# Side chains at the interface of a minibinder for glutaredoxin-2

The target is mitochondrial glutaredoxin-2: MALWVLQRLWVLRMGNNASATTAISNTAITNQIKDAISDNCVVIFSKSTCSYCKMAKKLFQEMNVNYKAIELDRYENGNHFQDILHQMTGSRTVPRIFINGNFVGGATDTQQLHREGKLLPLVHQCQIQRERNSVHSSGFP

The starting minibinder is: DVDLELEFLHWMLSNAEREFRRIKAKKGLSKKERKALMDIAKEAIKELRKRIAEAEKRKAALQ

Folding the sequences together gives this model.
Amino acid sequence: MALWVLQRLWVLRMGNNASATTAISNTAITNQIKDAISDNCVVIFSKSTCSYCKMAKKLFQEMNVNYKAIELDRYENGNHFQDILHQMTGSRTVPRIFINGNFVGGATDTQQLHREGKLLPLVHQCQIQRERNSVHSSGFP
Amino acid sequence: DVDLELEFLHWMLSNAEREFRRIKAKKGLSKKERKALMDIAKEAIKELRKRIAEAEKRKAALQ
Repeated sequence: MALWVLQRLWVLRMGNNASATTAISNTAITNQIKDAISDNCVVIFSKSTCSYCKMAKKLFQEMNVNYKAIELDRYENGNHFQDILHQMTGSRTVPRIFINGNFVGGATDTQQLHREGKLLPLVHQCQIQRERNSVHSSGFP
Repeated sequence: DVDLELEFLHWMLSNAEREFRRIKAKKGLSKKERKALMDIAKEAIKELRKRIAEAEKRKAALQ
């Protein structure tokens, strides 16, 4: 019984990849995402080549706000992270931006909060406290 | 997967409710600062509850 399941996972892995680890690692990826969100005041799930991701990063940089950018295009299983983020947030797009443990949205949603004067107060709740905590506990470099 | 979405939404709701209570009890905030932060937290809670209700409806429709 269990042997034929393992053999099927092994065969899918021969196809290239992420399929075998996907079946085993959904819980692990979900926990890594939750850990990143909990351990950092500002988290941007990002791709290094995305213009909206660069816009969001620039916004926080101009506000002198520290952020953790997780560049999904740098991870072998980055597409699997995106699929889990899609299920969590309702969209597969990047960036996916979290502040103080809560989903804010994408780049334009975050910019709108900023224009309304709401972004800096929200970040200020956690920026000083979380900056002193370990930024490396999430398993993301 | 709507069950994964609900798990995540409830986790975020728990975070937002905890932050609301923390802000309400936090010393050293001016009345203006406290109100602004609590209004942001209330809006996050409202939005999360709305998304949970929508996801629950989708889950029920799949039955």

All structures and changes in binding described here are computed predictions, and none has been checked by experiment.

## Helix 1 and the target surface around Lys34 and Asn102

The first variant changes binder Glu7, which forms a salt bridge with target Lys34, to Ala. It comes out far behind the starting design in the prediction. No reliable bound arrangement emerges. Alanine cannot pair with lysine, so the charge pair probably helps anchor helix 1.

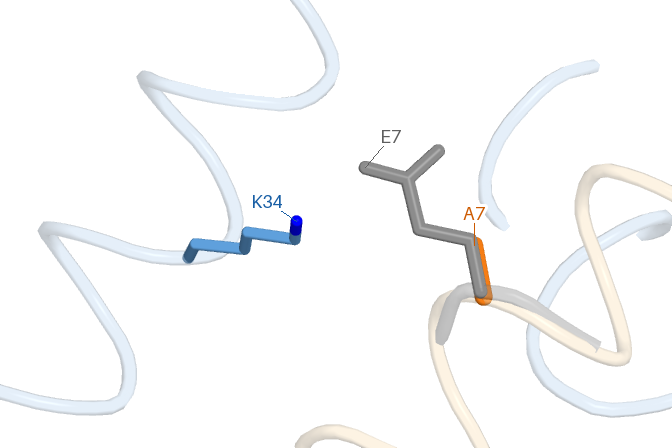
Glu7 to Ala, laid onto the earlier pose, with the old side chain gray, the new one orange and target Lys34 blue. In every panel, a dashed line is a polar contact in that particular model; a bond that most other predictions lack is treated as absent in the text.

Binder Met12, lying against target Asn102 and Phe103, becomes Thr. This substitution is predicted to be deleterious, and the binder cannot be placed with confidence. Short, β-branched threonine probably lacks methionine's reach, and it is less suited to a helix.

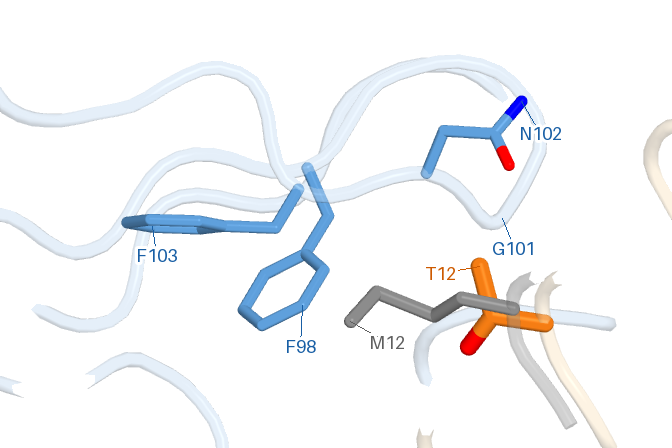
Met12 to Thr near target Phe98, Asn102 and Phe103.

Ala16 to Leu enlarges a binder residue that only grazes target Asn102. The variant comes out level in the prediction. Leucine settles against Asn102 and some contacts rearrange elsewhere, but extra nonpolar surface against a polar residue seems to offer little.

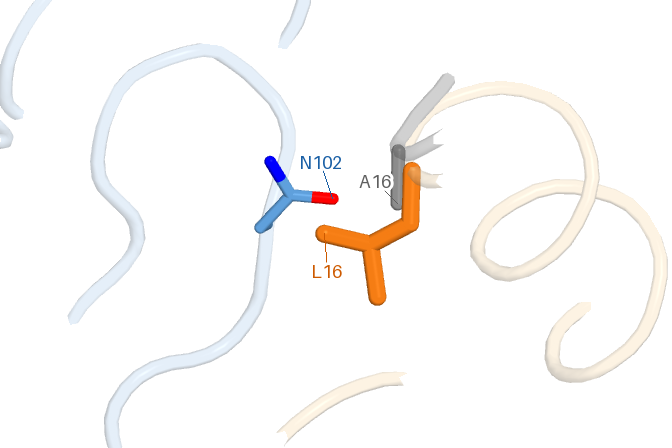
Ala16 to Leu beside target Asn102.

Near the beginning of helix 1, Leu4 to Tyr replaces a side chain that rests on target Ile84 and Gln87. The predicted effect is neutral. The ring meets target Asn26 instead, apparently trading one modest contact surface for another.

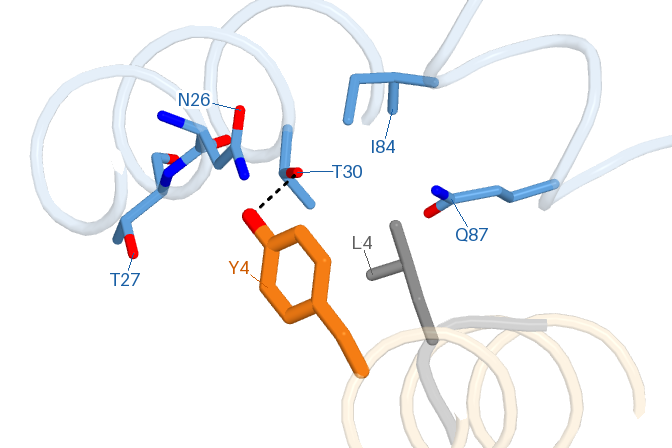
Leu4 to Tyr among target Asn26, Thr30, Ile84 and Gln87.

## Both helices near target Gln125

Binder Arg22, which hydrogen-bonds to the backbone of target Gln125, becomes Thr. The variant is neither a better nor a poorer predicted binder. Threonine hardly reaches Gln125, and the binder shifts, bringing its Met12 onto target Met88 and its Leu37 onto target Leu122. Such gains may offset the lost bond.

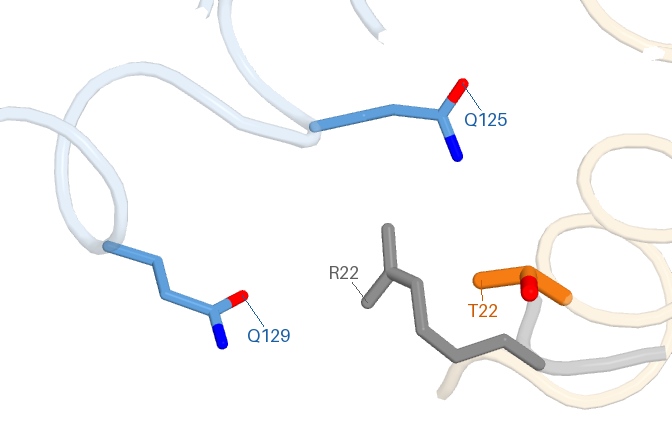
Arg22 to Thr near target Gln125 and Gln129.

On helix 2, Leu37 to Arg puts a charge where the binder lies against target Pro121 and Gln125. It is predicted to be neutral. Arginine only brushes Gln125, the binder repositions, and its Ile40 leaves target Leu122. The contacts do not explain why these losses are tolerated.

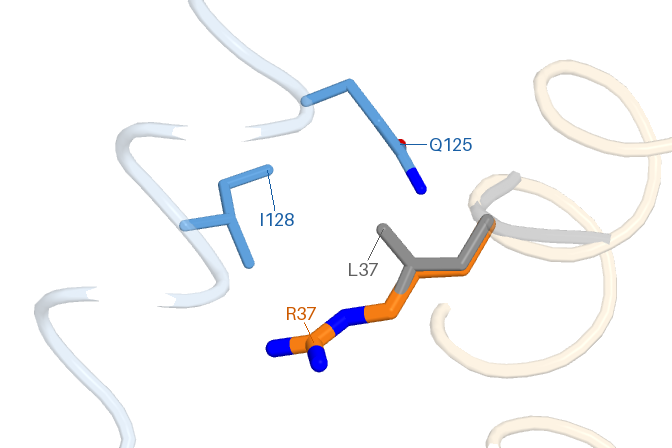
Leu37 to Arg near target Gln125 and Ile128, with the old binder laid onto the new pose.

Arg22 to Ser again replaces the binder side chain bonded to the backbone of target Gln125. The prediction puts it level with the start. Serine makes only glancing contact with target Gln129, which suggests that the arginine's bond is dispensable.

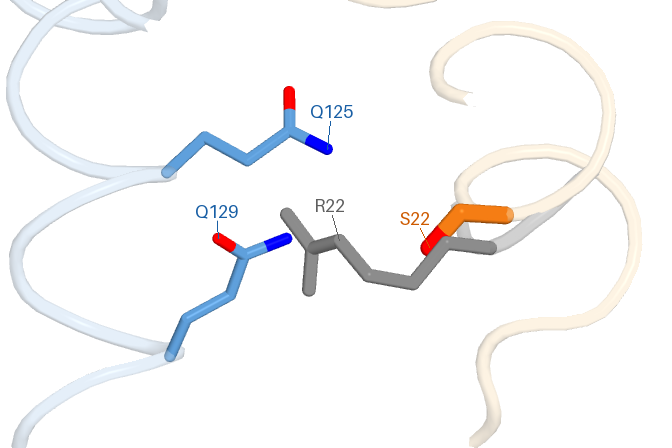
Arg22 to Ser near target Gln125 and Gln129.

## Along helix 1 from the amino terminus

Met12 to Glu places a carboxylate where the binder meets target Asn102 and Phe103. The result is a far poorer predicted binder, with no dependable placement on the target. Shielding a charge from water is likely to be costly here. Together with the threonine result, this suggests a need for a long, nonpolar side chain.

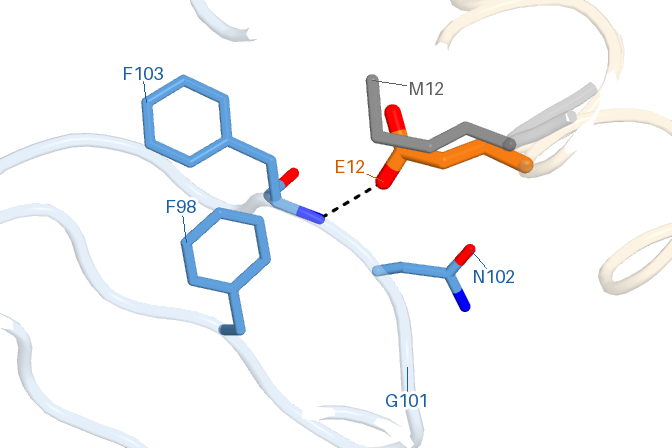
Met12 to Glu near target Phe98, Asn102 and Phe103.

Binder Asp1, which makes a backbone hydrogen bond to target Gln87, becomes Gly. The substitution is predicted to be neutral. The bond persists, presumably because it does not need the aspartate side chain.

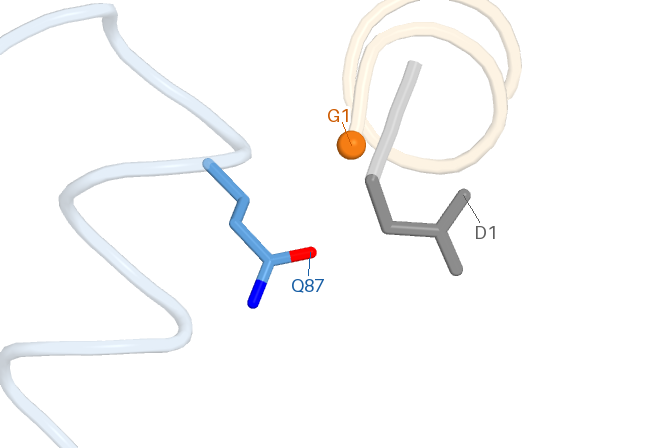
Asp1 to Gly beside target Gln87.

Glu19 to Asn shortens and neutralizes a binder side chain that hydrogen-bonds to target Asn100. The variant comes out ahead in the prediction and replaces the start as the best design so far. Asn19 keeps a bond to Asn100 and also engages its backbone. Elsewhere, binder Asn15 meets target Gly101, and binder Leu4 exchanges target Gln87 for Thr30. An amide can both donate and accept hydrogen bonds, which may suit this target loop better than a carboxylate that only accepts.

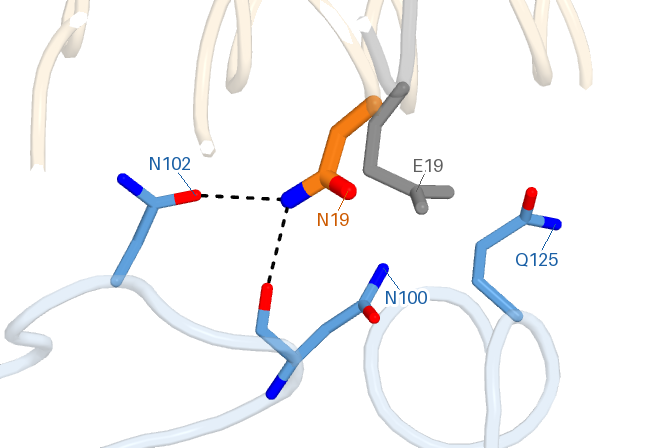
Glu19 to Asn among target Asn100, Asn102 and Gln125.

With Asn19 carried forward, binder Ile23 only skims target Gln125, and the next variant changes it to Lys. This is predicted to be deleterious. Lysine makes fuller contact with Gln125, so the contacts do not account for the decline.

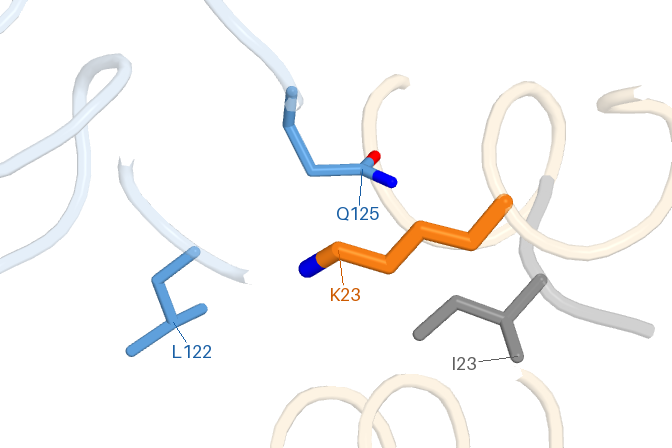
Ile23 to Lys near target Leu122 and Gln125.

Phe8 to Leu removes a binder ring that sits against target Ile37, Met88 and Phe98. The variant is a far better predicted binder and becomes the best design so far, so Leu8 is carried forward with Asn19. Leucine nestles against target Ile84 and Met88, and binder Trp11 and Met12 now reach Met88 too. The backbone bond to target Gln87 passes from binder Asp1 to Glu5. The smaller, still hydrophobic side chain probably lets the helix seat more snugly around Met88.

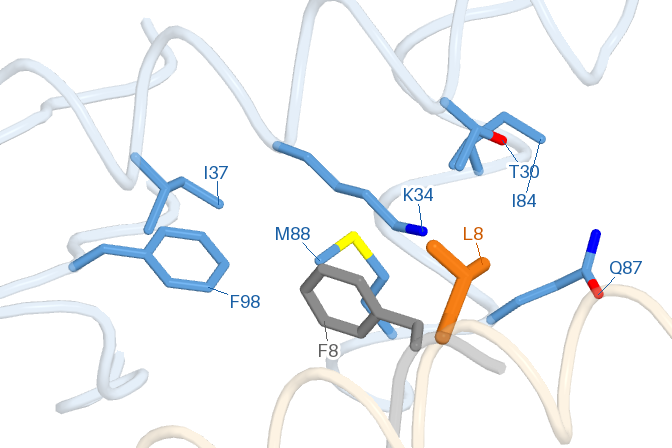
Phe8 to Leu among target Ile37, Ile84, Met88 and Phe98.

## Facing the target helix that bears Lys118 and Gln125

Binder Ile40, in contact with target Lys118 and Leu122, becomes Phe. In the prediction it comes out level with the best design so far. The ring touches target Asn102, Val104 and Leu122. However, binder Asn19 loses its bonds to target Asn102 and the Asn100 backbone, and binder Lys26 loses its bond to target Gln125. The gains and losses may cancel.

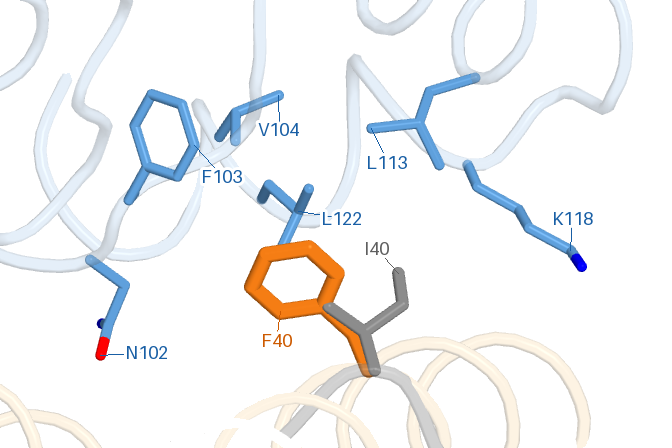
Ile40 to Phe among target Asn102, Val104, Lys118 and Leu122.

Arg22 to Asn alters a binder residue that now has no lasting contact with the target. Its predicted effect is neutral, and asparagine finds no stable partner either. The same bonds from binder Asn19 and Lys26 disappear, this time without new packing, so they may be individually expendable.

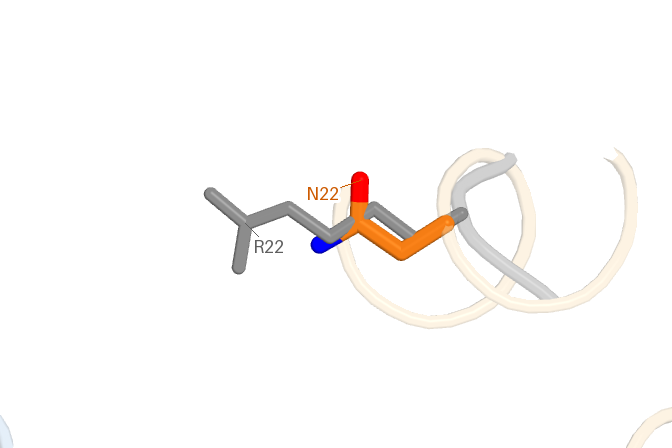
Arg22 to Asn, with no target residue close enough to be drawn.

In the binder's connecting loop, Lys26 leans on target Gln125 and hydrogen-bonds to it. Changing Lys26 to Met gives a comparable predicted binder. Methionine spreads across target Gln125, Ile128 and Gln129, while binder Asn15 and Asn19 give up some contacts around target Gly101 and Asn19 gains a bond to Gln125. The interface seems rearranged for no net benefit.

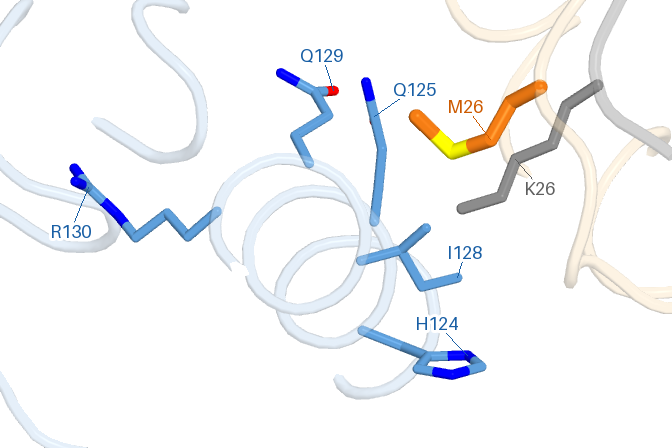
Lys26 to Met near target Gln125, Ile128 and Gln129.

Ala36 to Val adds bulk where the binder touches target Lys118. The variant comes out even in the prediction. Valine touches the same lysine, and its extra carbons apparently find nothing more to cover.

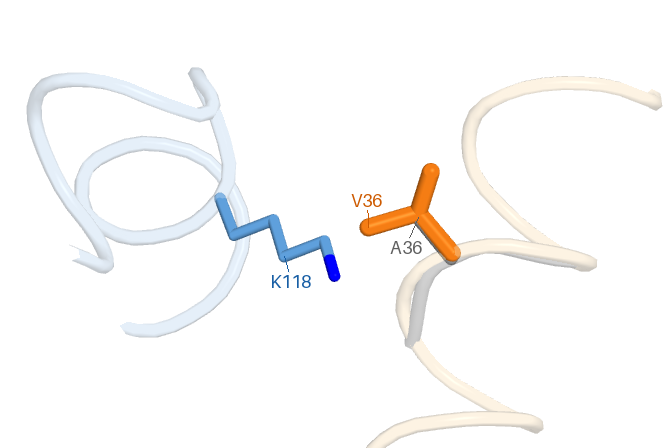
Ala36 to Val beside target Lys118, with the old binder laid onto the new pose.

## Helix 2 opposite target Thr89 and Pro121

Binder Arg51 hydrogen-bonds to the backbones of target Gln87 and Met88 and lies along Thr89. With Arg51 changed to Leu, the design comes out behind in the prediction. Leucine keeps no consistent contact with the target. The likely cause is its shorter reach and its inability to donate side-chain hydrogen bonds to the carbonyls at the end of the target helix.

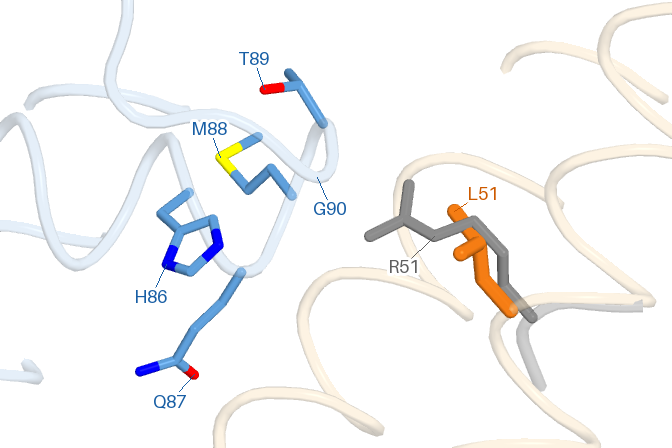
Arg51 to Leu near target Gln87, Met88 and Thr89.

Leu37 to Val trims a binder side chain that now covers target Pro121, Leu122 and Gln125. The substitution is predicted to be neutral. Valine retains Pro121 and Leu122 but not Gln125, and binder Asn15 parts from target Gly101. Since arginine is also tolerated here in the starting design, the position appears permissive.

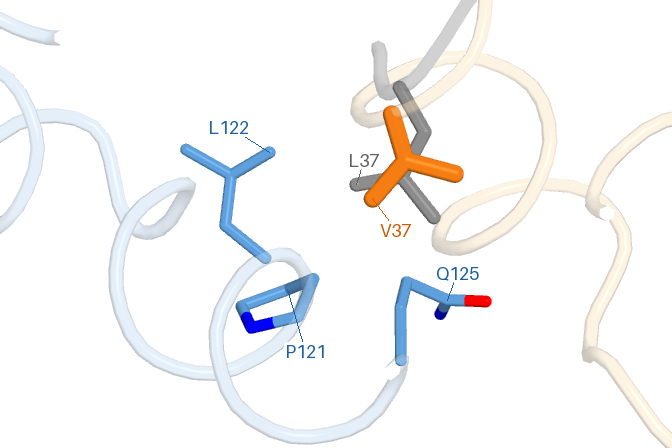
Leu37 to Val near target Pro121, Leu122 and Gln125.

## The whole interface

The best design overall carries Phe8 to Leu and Glu19 to Asn, and it is a far better predicted binder than the start: DVDLELELLHWMLSNAERNFRRIKAKKGLSKKERKALMDIAKEAIKELRKRIAEAEKRKAALQ

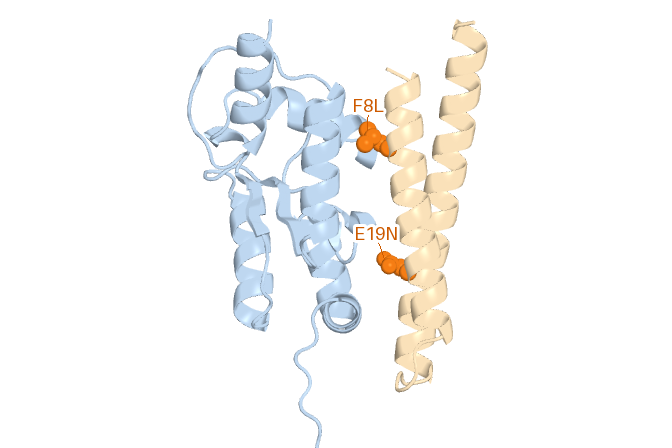
The final complex, with the target pale blue, the binder pale orange and the side chains that differ from the start as orange spheres.

The predictions favor a hydrophobic cluster around target Met88, formed by binder Leu8, Trp11 and Met12. Leucine suits position 8 much better than phenylalanine, and position 12 prefers long, nonpolar methionine. The role of Trp11 is inferred from its contacts alone.

Around this cluster, the predictions favor particular polar binder residues: Glu7 to pair with target Lys34, the neutral amide of Asn19 for the target loop at Asn100, and Arg51 to reach the backbone of target Gln87 and Met88. Binder positions 1, 4, 16, 22, 26, 36, 37 and 40 accept the substitutions tried with little predicted change, even when contacts are added. The predictions argue against removing the acid at binder position 7, putting threonine or especially glutamate at 12, introducing lysine at 23, or exchanging the arginine at 51 for leucine.